The target is the UPF0102 protein DEH02_18070 from Bacteroidota.

Target sequence: MNEKKITGEIGEQHAVDHLRGKGYKILDLNWQCKHKEIDIIASNDKYLVIVEVKARTAPYLTEPEDAVTIKKQKFLIQAANEYIRIKNIDIETRFDIITVIFSGKTVLIDHIEDAFSPRVRNR

Starting minibinder sequence: MVEILEETEEWVRFRKGKYTFFFNKKMLTLQVLRDNKSIAVFQIPDSNLSPEQLAEIGKEVIKKLQ

This is the structural model for those sequences.
Amino acid sequence: MNEKKITGEIGEQHAVDHLRGKGYKILDLNWQCKHKEIDIIASNDKYLVIVEVKARTAPYLTEPEDAVTIKKQKFLIQAANEYIRIKNIDIETRFDIITVIFSGKTVLIDHIEDAFSPRVRNR
Amino acid sequence: MVEILEETEEWVRFRKGKYTFFFNKKMLTLQVLRDNKSIAVFQIPDSNLSPEQLAEIGKEVIKKLQ
């Protein structure tokens, strides 16, 4: 439990740094409204980007990418709609998954843009 | 020749050649990006390094990974 909490918090910071490194602006972190929550909300010129962060310690035996369940997708869409309404957002919304993988002294980042679209990852 | 893209008290984003770098001054981590993808994130134990020094270190680590 302690390891899982620490990994999640550090993983979110790595995801924030990754987004900033790509030139995104961070609008909110760990946004909560009622029972809705979003890990990272970012933007660029084209998109409001709703980001779900997954943190994993290698080795792990799950799929090569962390899929978001249909239930979680619906949850994130509902949360994003609330954020959009409250903040009067008028740009297109994109949903991303960032997986942060801790492997010894190395951190690897797998960023899936537009993750709710059915597509095959490169490999 | 390093180009500073954006800097705050807590981080700096800069470019050299085809690489973009993001240094987190609080965590002392350097993220190296190329073609808008993260290549590596690693720890820098010295907070007094300049962006030029950080770029040199980052490129050396990337060469070792390849």

All structures and effects on binding here are computed predictions, not measurements.

Problem. Does the binder mutation L33V improve predicted binding over the starting design, which is the incumbent?

Solution. No, it makes predicted binding far worse. L33, on the binder's fourth strand, rests against target G21 and K22, whereas the valine candidate cannot be placed reliably on the target. Valine is shorter and branches closer to the backbone, so it may fail to reach that surface. The incumbent stays.

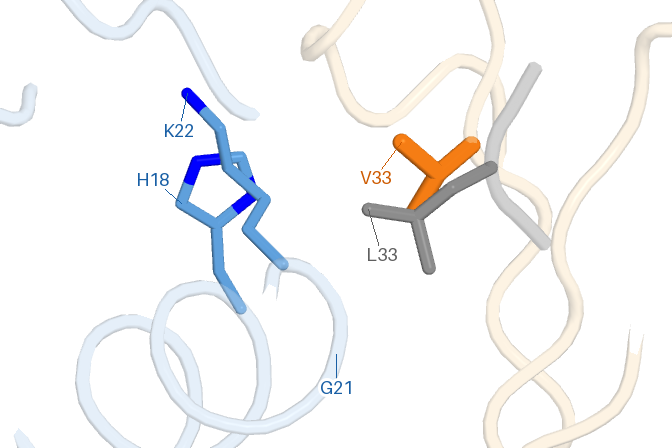
L33V beside target H18, G21 and K22, with the old side chain gray, the new one orange and target residues blue. These views use one predicted model apiece and draw its polar contacts as dashes; only those that persist from model to model count as bonds in the text.

Problem. Would the R13S candidate be expected to bind less well than the incumbent?

Solution. Yes, far less well. From the binder's second strand, R13 hydrogen-bonds to the backbone of target R20 and lies against G21. With serine, the modelled complex is uncertain. So short a side chain probably cannot span the gap to the target helix, and R13 is kept.

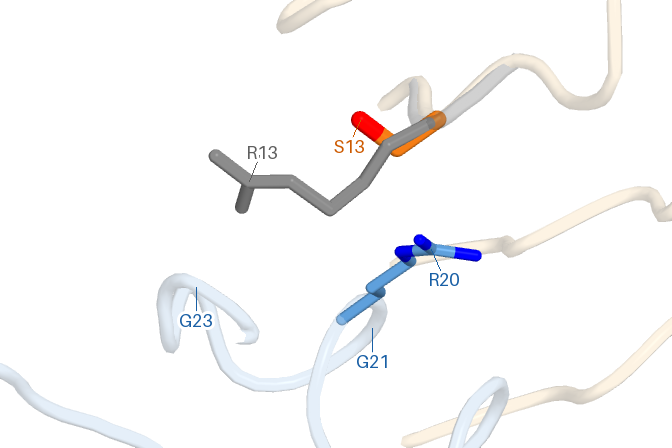
R13S overlaid on the incumbent's pose, with target R20, G21 and G23.

Problem. For the F22I candidate, indicate the direction of any change in predicted binding.

Solution. Downward, and steeply. F22, on the binder's third strand, covers target D17, R20 and G21, while the isoleucine candidate has no dependable docking position. Glycine leaves an open patch on a helix, which a flat ring plausibly covers better than a branched aliphatic group. F22 stays.

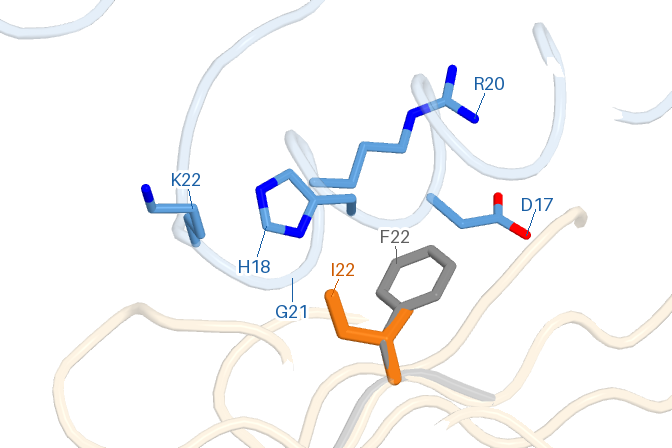
F22I overlaid on the incumbent's pose, with target D17, H18, R20, G21 and K22.

Problem. Does V41I improve predicted binding to the target?

Solution. No, it makes it worse. Binder V41, on the fifth strand, touches target V107 and shares a backbone-to-backbone hydrogen bond with it. The extra methyl group might crowd this meeting of strands, although the candidate's placement is too uncertain to confirm that. Valine is retained.

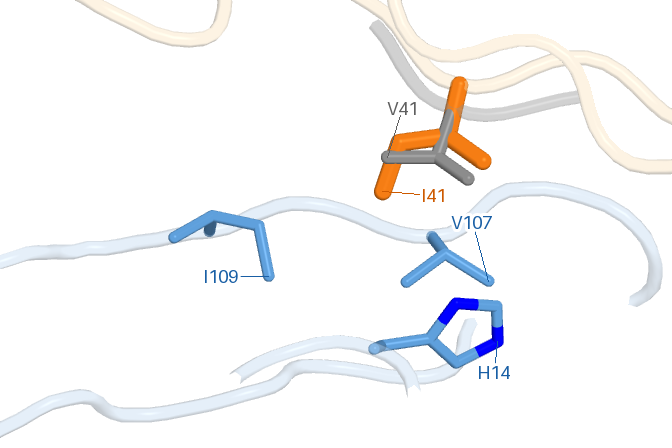
V41I with target H14, V107 and I109.

Problem. Would the F22N candidate be predicted to bind less well than the incumbent?

Solution. Yes, much less well. The ring's contacts with target D17, R20 and G21 give way to an unresolved interface. Asparagine can form hydrogen bonds, but its small polar amide seems a poor substitute for a broad nonpolar face. The mutation is dropped.

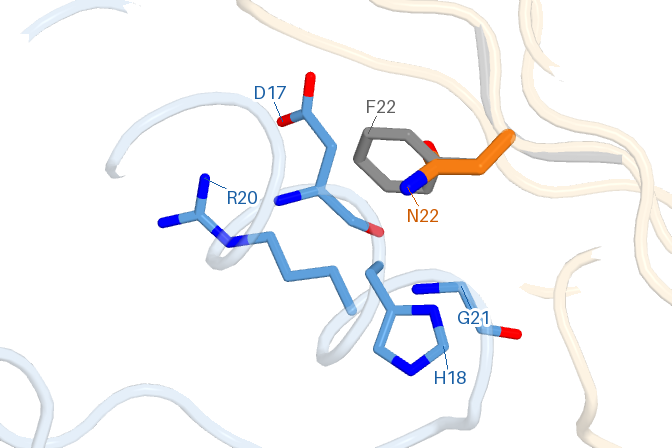
F22N superimposed on the incumbent's pose, with target D17, H18, R20 and G21.

Problem. For the L33R candidate, which way does predicted binding move, if at all?

Solution. Downward: it deteriorates greatly. Leucine meets target G21 and K22, but arginine yields no trustworthy arrangement of the two proteins. A likely difficulty is that it brings a positive charge near the target lysine while giving up compact hydrophobic packing. The incumbent stands.

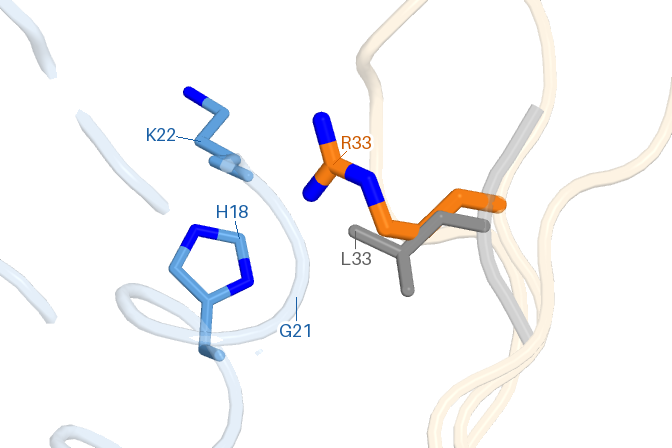
L33R with target H18, G21 and K22.

Problem. Does F22R improve predicted binding to the target?

Solution. No, it makes it far worse. Arginine could in principle pair with target D17, yet no convincing complex emerges. The patch under binder F22 also includes the positively charged target R20, so repulsion may add to the cost of losing the ring. Phenylalanine remains.

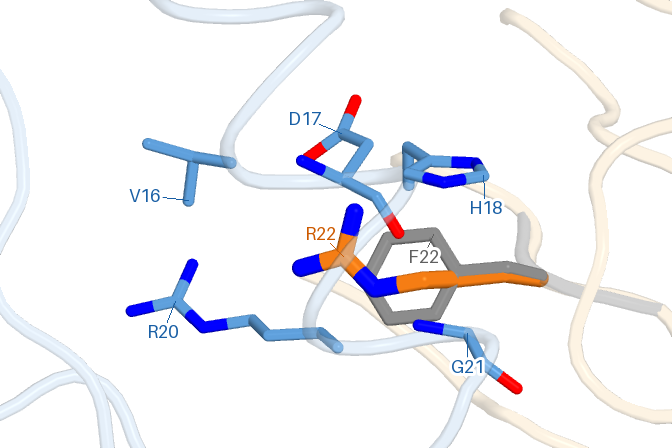
F22R overlaid on the incumbent's pose, with target V16, D17, H18, R20 and G21.

Problem. Would the L33F candidate be expected to bind less well than the incumbent?

Solution. No, it is predicted to bind better. Phenylalanine keeps leucine's contacts with target G21 and K22 and also reaches H18. The larger, still uncharged side chain appears to cover more of the helix, enough to outweigh the loss of packing between binder N36 and target K22. This candidate becomes the incumbent.

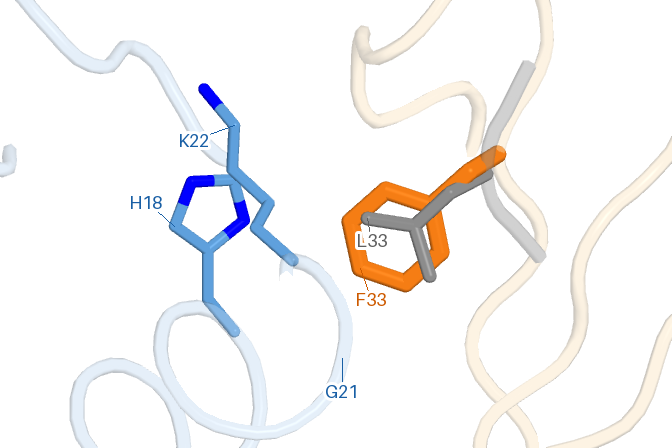
L33F with target H18, G21 and K22.

Problem. For the E56R candidate, indicate the direction of any change in predicted binding.

Solution. There is essentially no change. Position 56 lies in the binder's helix, and neither glutamate nor arginine makes lasting contact with the target, which probably explains why even a charge reversal is tolerated. The mutation is not carried forward.

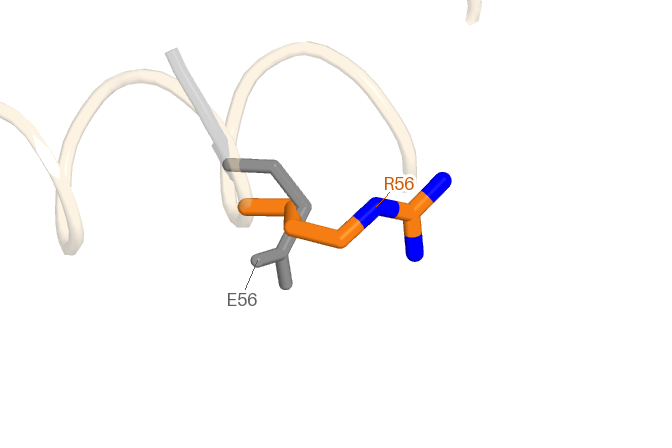
E56R, with no target residue near enough to draw.

Problem. Does N48D improve predicted binding to the target?

Solution. Yes. The mutation replaces a neutral amide with a similarly sized, negatively charged carboxylate in a binder loop. Neither residue consistently touches the target, so the contacts do not explain the gain. The incumbent now carries L33F+N48D.

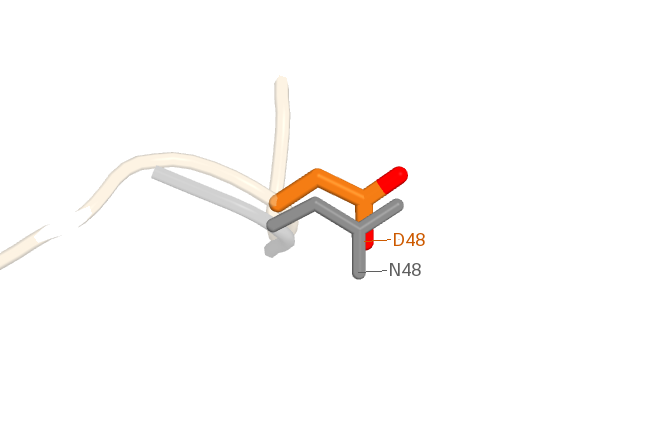
N48D, with no target residue near enough to draw.

Problem. Would the F22K candidate be predicted to bind less well than the incumbent?

Solution. Yes, far less well. With lysine in place of the ring over target D17, R20 and G21, the binder's position becomes doubtful. A thin, flexible chain presumably cannot reproduce the ring's packing, whatever attraction its charge has for D17. The incumbent is unchanged.

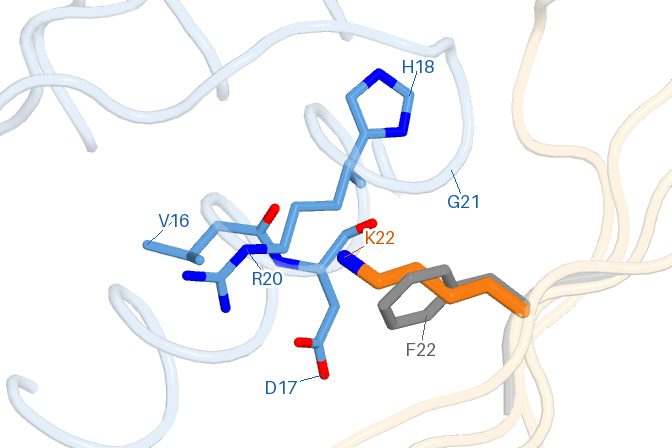
F22K superimposed on the incumbent's pose, with target V16, D17, H18, R20 and G21.

Problem. For the R13T candidate, which way does predicted binding move, if at all?

Solution. Downward, by a wide margin. In this incumbent, binder R13 leans on target G21, while the threonine candidate finds no reliable fit. Like serine, threonine is polar but short, which suggests that arginine's reach, and perhaps its charge, matters here. R13 stays.

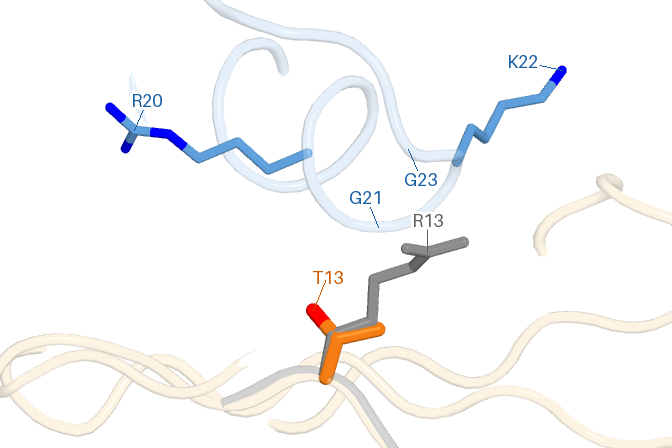
R13T overlaid on the incumbent's pose, with target R20, G21, K22 and G23.

Problem. Does F22E improve predicted binding to the target?

Solution. No, it makes it much worse, and the modelled complex is unreliable. Glutamate might complement target R20, but it removes the ring and would bring a negative charge near target D17. Since both signs of charge fare badly, shape and nonpolar surface are the likelier needs. F22 is kept.

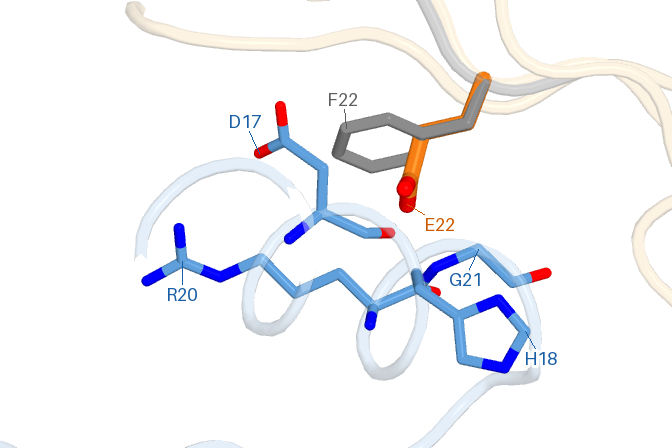
F22E overlaid on the incumbent's pose, with target D17, H18, R20 and G21.

Problem. Would the F22S candidate be expected to bind less well than the incumbent?

Solution. Yes, far less well. Serine is probably too small to cover target D17, R20 and G21 as phenylalanine does, and no clear binding mode appears. Aliphatic, polar and charged replacements all lose heavily, and their common feature is the missing aromatic ring. The incumbent holds.

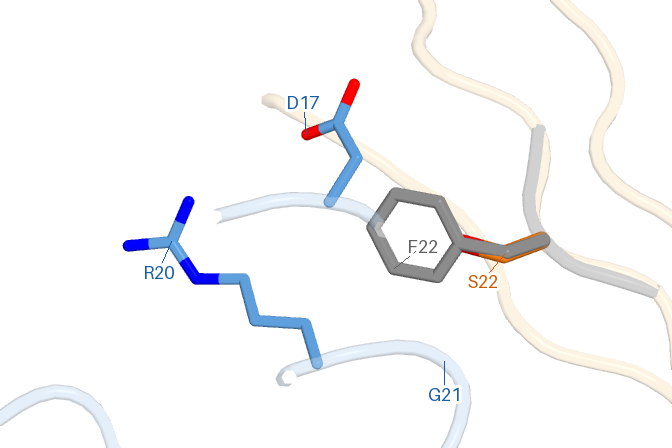
F22S superimposed on the incumbent's pose, with target D17, R20 and G21.

Problem. For the N36G candidate, indicate the direction of any change in predicted binding.

Solution. Downward: it deteriorates sharply. Binder N36, in the loop between the fourth and fifth strands, only grazes target K22. With glycine the binder sits differently, and this position brushes target D90 instead. So light a contact hardly explains the loss, but glycine's flexibility may unsettle the loop. Asparagine is retained.

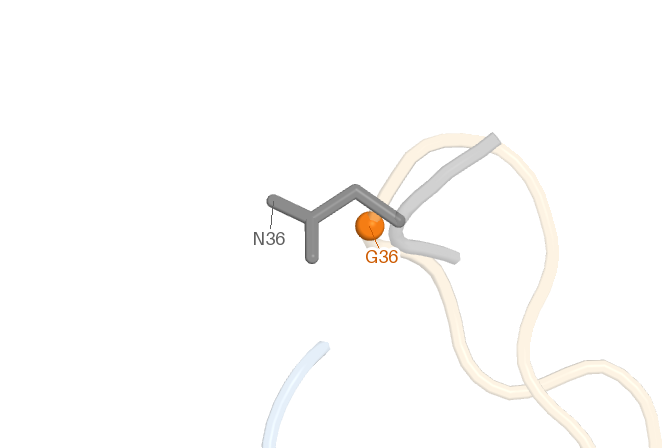
N36G with the earlier binder laid onto the candidate's pose, and no target residue near enough to draw.

Problem. Does Q31Y improve predicted binding to the target?

Solution. Yes, greatly. On the binder's fourth strand, Q31 touches and hydrogen-bonds to target H18. Tyrosine instead hydrogen-bonds to target H14 and D17 and lies against both of them and I109. Binder V41 also gains contact with target I109, though it loses its backbone hydrogen bond to V107.

A rigid ring tipped with a hydroxyl offers packing and polar bonding together, and the gain plausibly comes from using both to bridge the target's helix and strand. The incumbent becomes Q31Y+L33F+N48D.

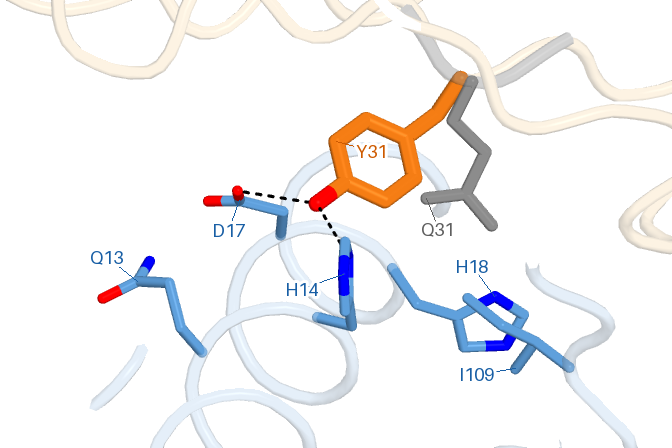
Q31Y with target Q13, H14, D17, H18 and I109.

Problem. Would the F33A candidate be predicted to bind less well than the incumbent?

Solution. Yes, much less well. Binder F33 spans target H18, G21 and K22, whereas alanine keeps no persistent contact. The hydrogen bond from binder R13 to the backbone of target G21 also disappears, suggesting that the ring helps seat neighbouring parts of the interface. F33 stays.

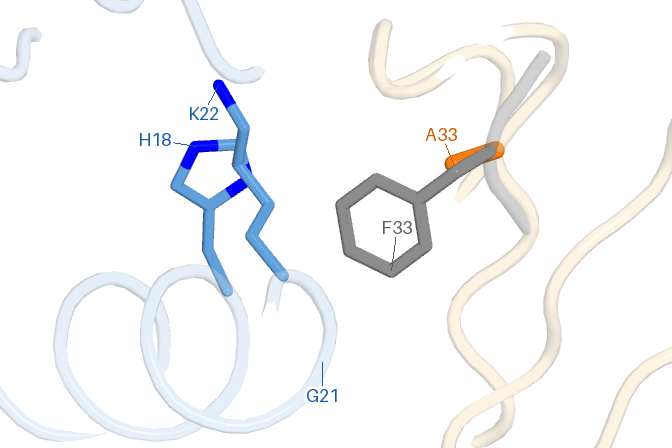
F33A with target H18, G21 and K22.

The best design overall is Q31Y+L33F+N48D, which has a confidently modelled interface and is predicted to bind far better than the starting design.

Final sequence: MVEILEETEEWVRFRKGKYTFFFNKKMLTLYVFRDNKSIAVFQIPDSDLSPEQLAEIGKEVIKKLQ

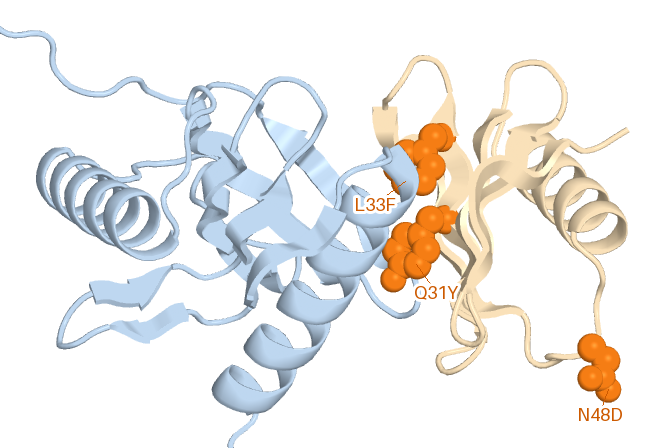
The whole final complex, with the target pale blue, the binder pale orange and the side chains that differ from the start as orange spheres.

For this target, the predictions favor a binder sheet that lays aromatic side chains along the target helix from H14 to K22. Binder position 22 does best with phenylalanine over target D17, R20 and G21, and position 33 with phenylalanine over target H18, G21 and K22. Tyrosine is favored at binder position 31, where it bonds to target H14 and D17 and reaches I109. Binder position 13 favors arginine, which is long enough to reach the target backbone at G21.

Around this core, the predictions favor binder V41 against target V107 and I109, and binder N36, whose backbone bonds to target K22 in the final model. Binder W11 contacts target R20 and binder N24 bonds to target D17, though neither is tested by mutation. Aspartate at binder position 48 helps for reasons the contacts leave open. The changes to avoid in the binder, according to the predictions, are loss of the ring at 22, smaller side chains or arginine at 33, short polar residues at 13, isoleucine at 41 and glycine at 36.